The target is a DUF6894 family protein from Mesorhizobium, or possibly one domain of it.

Target sequence: MAHGTTSSPPNLGLESLTDSRNNMPRYFLDLYNGDGLTVDREGQVFDTRERLRREAIRILPDIVRDEILEGDRTAITVKVRDENGRQVFEASLVVSSGWCD

The site combines an acidic loop (N33 to Q44), a helical face (E55 to E67), the adjoining L69 and E70, and the hydrophobic strand residues L29, L31 and V78. The binder is an antibody Fv.

Starting design: VH: QVQLVQSGGGVVQPRRSLRLSCAASGFLLSLKDMHWVRQAPGKGLEWVAVITKEDGETYYADSVKGRFTVSRDNSKNTLYLQMNSLRAEDTSVYYCARERRYKLLRDRDVYRLNTWGQGTLVTVSS VL: QPVLTQPPSASGSPGQRVTISCSGSSSNIGSNDVNWYQQLPGTAPKLLIYSDSNRRSGVPDRFSGSKSGTSASLAISGLQSEDEAVYYCAAPDDSNPDVWVFGGGTKLTVL

Predicted starting complex, target first:
């Protein structure tokens, strides 16, 4: 039930994504890492915002691990789309480094 | 800026040796699979060899196996191709290339050779 | 000999659409993502398309890729004179890990 409680307290991510018929909508997690937008064409279903957020963020560390030492800044972004193509979530992992002289 | 700058080519006689260099900047060579791809004059691209990220395993095309050795020097951030027992058919422009690879949802790998060196001509002739 | 089969040439007039085919096998295109590379005269190859149909950043959307079974296709719409180049398809091959296989290349001429 998505009654949009709205003026509600901080979103803890436990809110259901299932519609009134208990269908789990499909979301698409696109990745941008400066080399191109890797489009997720298959998508994945989620039943809560917390599970969506956790899965979207989970893929970033492996990519950054391989690239964290490639200069002073690495930025990787995942963008989540719904079935209508609307972006509903975004997460970025940015590593910046520099000598302190 | 990610960059690969190659050197070490030239004209050599058959059965001689030559070492190609590929200096990397903007990334750590040891964190990427690094490839050699060659192109004979007027011909297409042919994959030659790879050295894998971190553990440095090597694989070779059958046409060069036993004669070519890929290696890297992490302190100089430089990739090498040692070419022994050279033959006329090894005449090519040799490219080094960086593979970018990561795992997405559902363990789907995304991979491509996204950065290439400028190429080094090796001519094997008597 | 190239593992992936491409027509050796293709041509089109400015503004038209050209399609370049790439045929492989179950161990390469059938099981793995296809990349497309552009090689302008005298230069190194440049990545255009990865994961069958994803454009590299900076590649115009008139370039598109697709795959069906063991065949892949690169389409170029709104053809321009600077598109004159050799185009290669490429994919890993499961018969040997970390091995890449290339098509023979298609020389595109803009008339």
């Amino acid at each position: 039930m998505a009654h949009g409680t709205t003026s509600s307290p901080p979103n803890l991510g436990l809110e259901s994504l299932t519609d009134s018929r208990n269908n789990m909508p499909r979301y698409f997690l696109d990745l941008y890492n400066g080399d191109g937008l890797t489009v997720d064409r298959e998508g994945q279903v989620f039943d809560t915002r917390e599970r969506l957020r956790r899965e979207a963020i989970r893929i970033l560390p492996d990519i950054v691990r391989d690239e964290i030492l490639e200069g002073d800044r690495t930025a990787i972004t995942v963008k989540v789309r719904d079935e209508n193509g609307r972006q509903v979530f975004e997460a970025s992992l940015v590593v910046s480094s520099g000598w302190c002289d | 800026q990610v960059q690969l700058v190659q050197s070490g080519g030239g004209v050599v006689q058959p059965r001689r040796s030559l070492r190609l260099s590929c200096a990397a900047s903007g990334f750590l060579l040891s964190l990427k699979d690094m490839h050699w791809v060659r192109q004979a004059p007027g011909k297409g691209l042919e994959w030659v060899a790879v050295i894998t990220k971190e553990d440095g395993e090597t694989y070779y095309a059958d046409s060069v196996k036993g004669r070519f050795t890929v290696s890297r020097d992490n302190s100089k951030n430089t990739l090498y191709l040692q070419m022994n027992s050279l033959r006329a058919e090894d005449t090519s422009v040799y490219y080094c290339a960086r593979e970018r690879r990561y795992k997405l949802l559902r363990d789907r790998d995304v991979y491509r050779l996204n950065t290439w060196g400028q190429g080094t001509l090796v001519t094997v002739s008597s | 000999q190239p593992v992936l089969t491409q027509p050796p040439s293709a041509s089109g007039s400015p503004g038209q659409r050209v399609t370049i085919s790439c045929s492989g096998s179950s161990s390469n295109i059938g099981s793995n993502d296809v990349n497309w590379y552009q090689q302008l005269p005298g230069t190194a190859p440049k990545l255009l398309i990865y994961s069958d149909s994803n454009r590299r950043s900076g590649v115009p959307d008139r370039f598109s890729g697709s795959k069906s079974g063991t065949s892949a296709s690169l389409a170029i719409s709104g053809l321009q004179s600077e598109d004159e180049a050799v185009y290669y398809c490429a994919a890993p091959d499961d018969s040997n890990p970390d091995v890449w296989v290339f098509g023979g290349g298609t020389k595109l001429t803009v008339l």

H: and L: mark the heavy and light chains, each numbered sequentially, and target residues have no prefix. All structures and binding outcomes here are computed rather than measured. Each mutant is built on the running best, initially the starting design, and compared with it.

The first mutant, F to L at position H:27 (CDR-H1) with Y to I at position H:102 (CDR-H3), ranks about the same and is not kept. H:L27 still rests against E70. H:I102 touches N33 but lacks the tyrosine's packing on L31 and I63 and its hydrogen bonds to N33 and T38. New light-chain contacts with D35 and G36 may compensate.

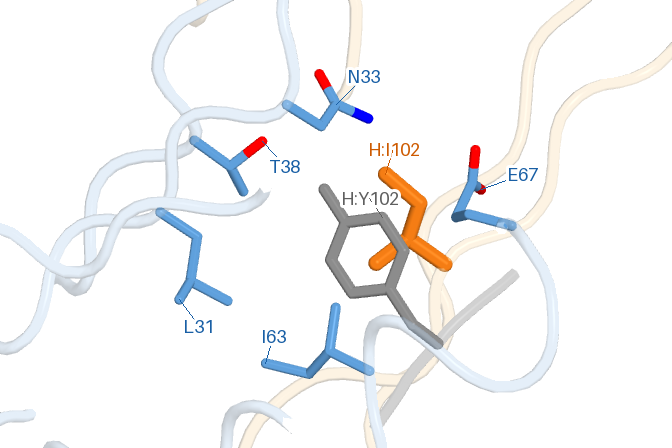
Y to I at position H:102 near L31, N33, T38 and I63, with the old side chain gray, the new one orange and target residues blue. Dashes in these pictures mark polar contacts in a single prediction; the text counts only contacts that most of the models share.

K to R at position H:32 (CDR-H1) with V to L at position H:110 (CDR-H3) ranks worse. H:K32 formed a salt bridge with E67, and H:V110 lay against T38. Both replacements are bulkier, but the mutant cannot be placed reliably, so the cause is unclear.

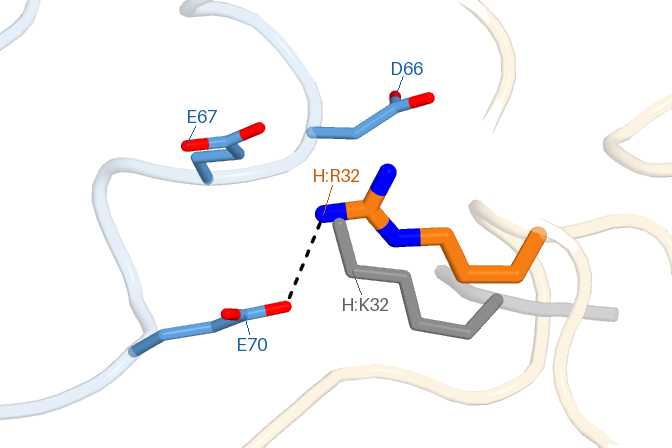
K to R at position H:32, with D66, E67 and E70.

R to K at position H:100 (CDR-H3) with N to D at position L:54 (CDR-L2) is predicted to bind more tightly and becomes the running best. The lysine keeps the salt bridge to E67 while releasing N33. The aspartate retains a hydrogen bond to the V39 backbone and turns the one to R41 into a salt bridge. Either mutation could account for the gain.

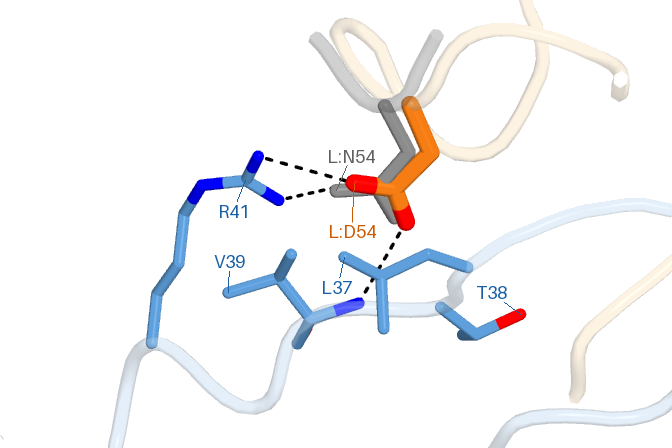
N to D at position L:54, with T38, V39 and R41.

R to H at position H:112 (CDR-H3) with R to Y at position L:56 (CDR-L2) ranks better, and both are carried forward. H:R112 formed a salt bridge with D35, which L:R56 by now only grazed. Both new rings pack on D35, and the histidine and H:Y102 hydrogen-bond to it. Close enclosure may suit this aspartate as well as charge does.

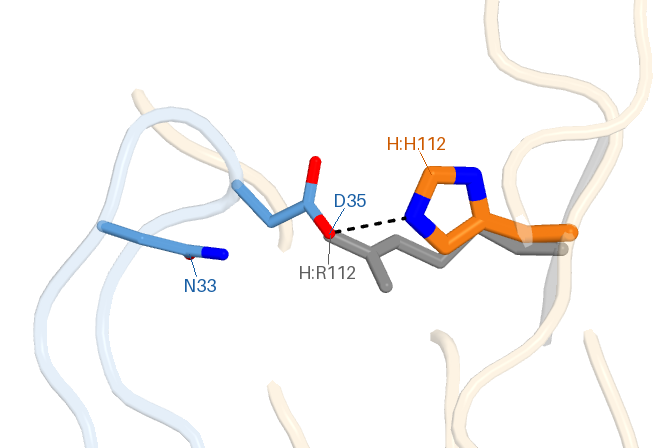
R to H at position H:112, with N33 and D35.

Y to S at position H:102 with R to D at position L:55 (CDR-L2) is predicted to bind far more weakly. Serine keeps none of the tyrosine's contacts with L31, I63, N33 and D35, and the binder shifts. L:55 is marginal before and after, although reversing its charge near an acidic loop may also hurt.

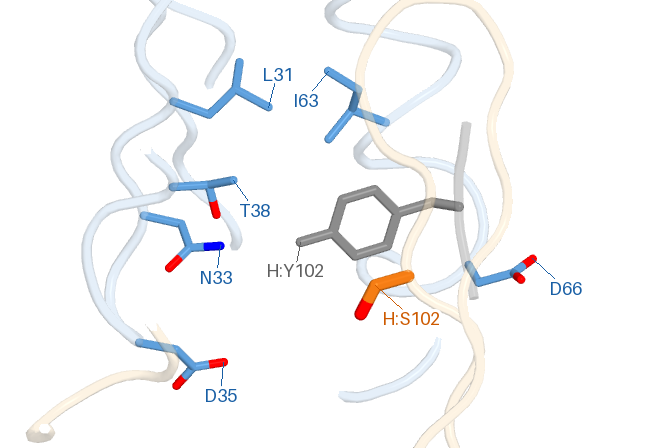
Y to S at position H:102, with L31, N33, D35 and I63.

With R to L at position H:108 (CDR-H3) and D to P at position L:54, the design ranks far worse. Both original residues hydrogen-bonded to the V39 backbone, and neither replacement does. Proline still touches T38 but cannot pair with R41. Losing these polar contacts together plausibly loosens the hold on the loop.

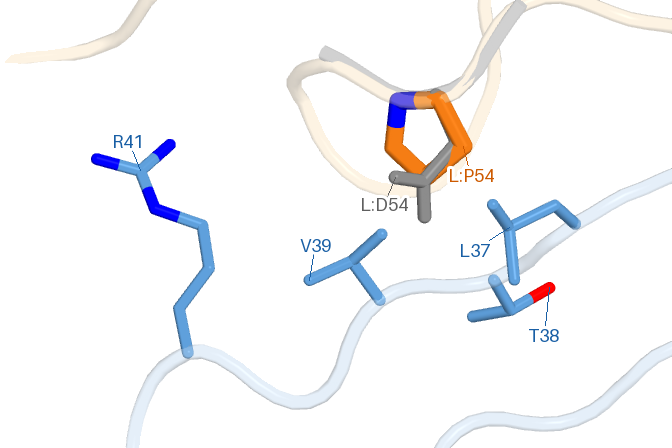
D to P at position L:54, with T38, V39 and R41.

Y to L at position H:102 with L to N at position H:104 (CDR-H3) ranks far worse. No dependable complex emerges. Leucine lacks the hydroxyl that reached N33 and D35, and asparagine puts a polar group where H:L104 skirted L31, I59 and I63. Since isoleucine was tolerated at H:102 earlier, tyrosine loss alone may not explain this.

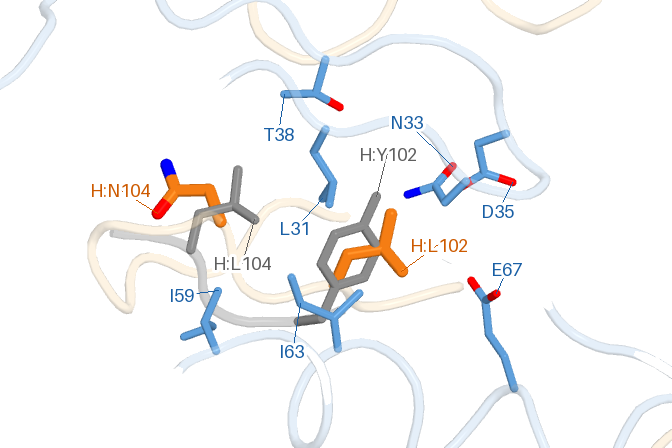
Y to L at position H:102 and L to N at position H:104, with L31, N33, D35, I59 and I63.

Y to E at position L:56 with S to N at position L:57 (CDR-L2) is predicted to bind much more weakly. The tyrosine packed on D35, and the serine made a backbone-to-backbone hydrogen bond with it. Repulsion between glutamate and D35 is plausible, but the mutant's placement is too uncertain to tell.

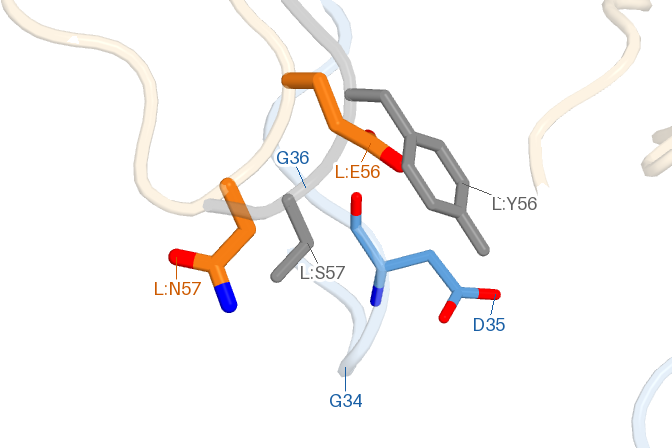
Y to E at position L:56 and S to N at position L:57, with G34, D35 and G36.

On its own, D to N at position L:54 leaves the ranking essentially unchanged, so the aspartate stays. Asparagine keeps the T38 and V39 contacts and meets R41 through a hydrogen bond instead of a salt bridge. The charge thus seems dispensable, which tentatively points to H:K100 as the source of the earlier gain.

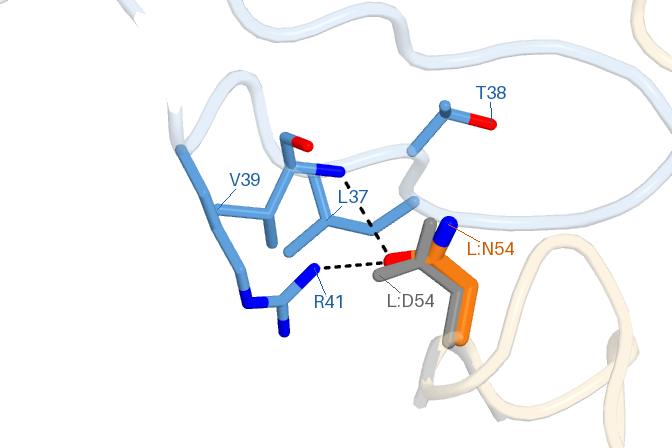
D to N at position L:54, with T38, V39 and R41.

R to H at position H:106 (CDR-H3) with S to Q at position L:53 (CDR-L2) ranks about level and is not adopted. Histidine gives up salt bridges to D40 and E42 and a hydrogen bond to Q44. Glutamine keeps the serine's hydrogen bond to R41 and adds packing. The effects may cancel, or those salt bridges may contribute little.

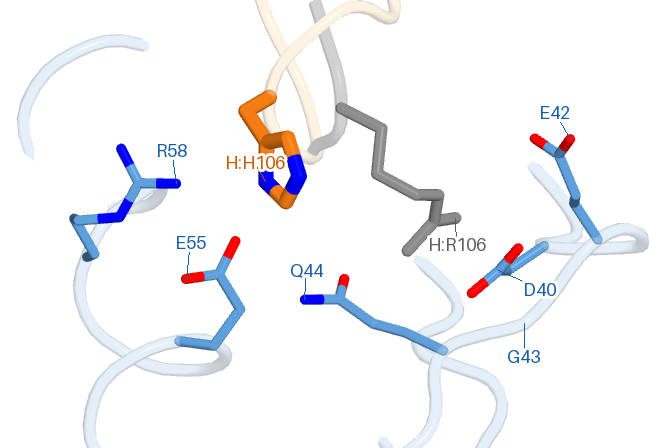
R to H at position H:106, with D40, E42, Q44, E55 and R58.

For R to K at position H:101 (CDR-H3) with Y to N at position L:50 (framework), predicted binding is far weaker. H:101 only brushes D66 either way. L:Y50 packed on D35 and T38 and hydrogen-bonded to T38 and the L37 backbone. The shorter asparagine makes no lasting contact and is the likelier cause.

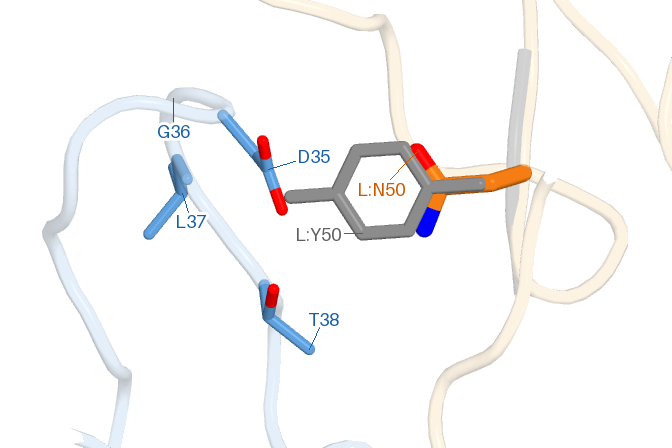
Y to N at position L:50, with D35, L37 and T38.

R to V at position H:101 with D to S at position L:54 ranks worse. H:101 remains peripheral, near D66. Serine appears too short to keep the aspartate's contacts with T38, V39 and R41, and H:R108 also lets go of the V39 backbone.

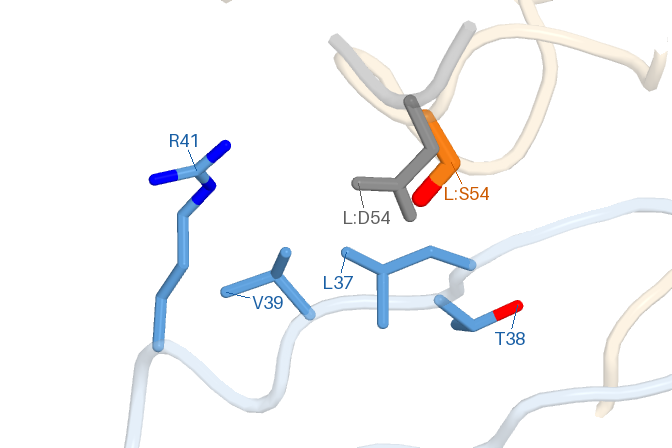
D to S at position L:54, with T38, V39 and R41.

L to F at position H:105 (CDR-H3) is predicted to bind more tightly and becomes the running best. Leucine packed on L29, E55 and I59, and phenylalanine also reaches A56 and V78, while H:L104 settles against L31 and T38. The gain belongs to this single mutation, probably because the ring better fills a largely hydrophobic pocket between helix and strands.

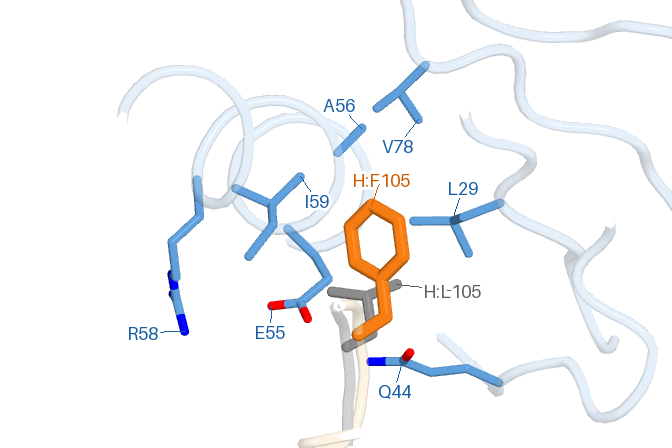
L to F at position H:105, with L29, E55, A56, I59 and V78.

K to R at position H:100 with Y to R at position L:56 ranks worse. H:R100 keeps the salt bridges that lysine now makes with D35 and E67 and regains N33, whereas L:R56 loses the ring's packing on D35. H:R98 also loses its salt bridge to E70. The lost contacts may matter, but neither reversion is isolated.

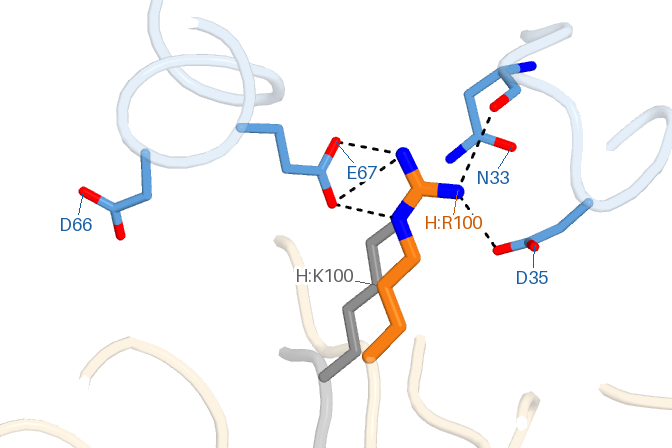
K to R at position H:100, with N33, D35 and E67.

F to I at position H:105 with Y to W at position L:56 is predicted to bind far more weakly. Isoleucine keeps L29 and I59 but loses E55, A56 and V78. Tryptophan still packs on D35, though H:H112 and L:Y50 no longer do. An underfilled pocket and crowding around D35 could both contribute.

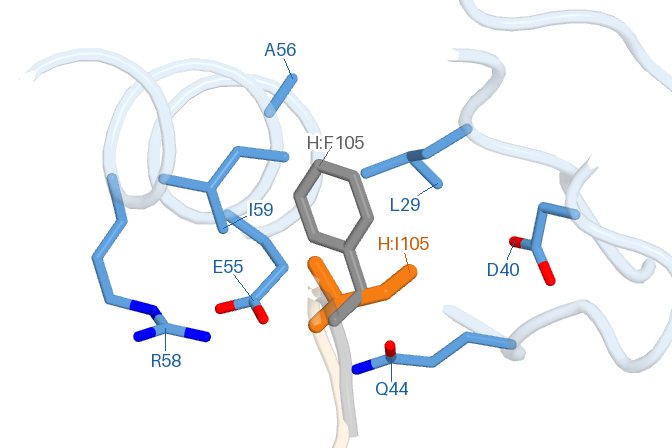
F to I at position H:105, with L29, E55, A56 and I59.

G to W at position H:26 (CDR-H1) with K to Y at position H:103 (CDR-H3) makes little difference to the ranking and is not kept. Tryptophan packs on E70 and G71, where glycine hardly made contact, while H:K32 loses a salt bridge to E70. H:103 stays at the fringe of I63. Extra bulk at these edges seems to add little.

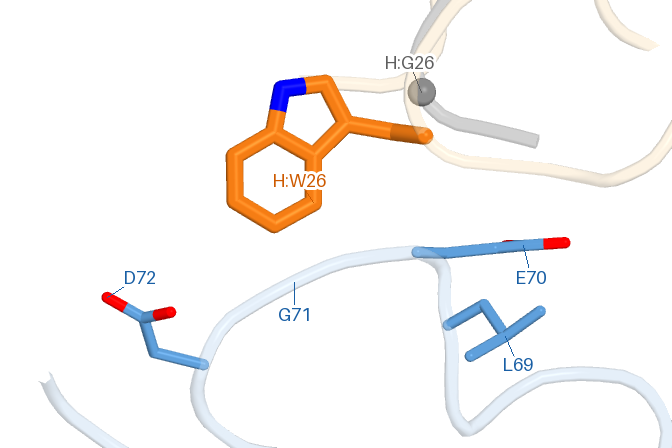
G to W at position H:26, with L69, E70 and G71.

The best design overall carries H:K100, H:F105, H:H112, L:D54 and L:Y56. It ranks far better than the starting design, and its interface is modelled with confidence.

Final design: VH: QVQLVQSGGGVVQPRRSLRLSCAASGFLLSLKDMHWVRQAPGKGLEWVAVITKEDGETYYADSVKGRFTVSRDNSKNTLYLQMNSLRAEDTSVYYCAREKRYKLFRDRDVYHLNTWGQGTLVTVSS VL: QPVLTQPPSASGSPGQRVTISCSGSSSNIGSNDVNWYQQLPGTAPKLLIYSDSDRYSGVPDRFSGSKSGTSASLAISGLQSEDEAVYYCAAPDDSNPDVWVFGGGTKLTVL

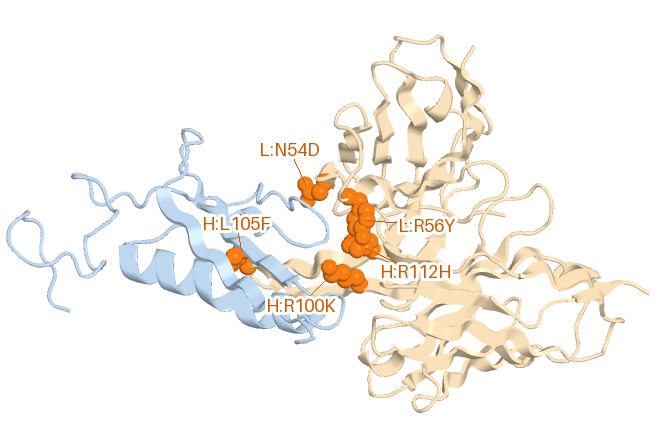
The final complex, with the target pale blue, the binder pale orange and side chains that differ from the start as orange spheres.

The predictions favor an interface carried by CDR-H3, CDR-L2 and L:50. The clearest preference is for phenylalanine over leucine at H:105, in the pocket lined by L29, A56, I59 and V78. Evidence from paired mutations supports surrounding D35 with polar rings at H:102, H:112, L:50 and L:56, and placing lysine at H:100 between D35 and E67. At L:54, either aspartate or asparagine can span the V39 backbone and R41. Mutants that put serine at H:102, asparagine at H:104 or L:50, proline or serine at L:54, or glutamate or tryptophan at L:56 all rank worse, so these are best avoided, although none is tested alone. Despite the site's acidity, the predictions favor close packing and well-placed hydrogen bonds over simply adding arginines.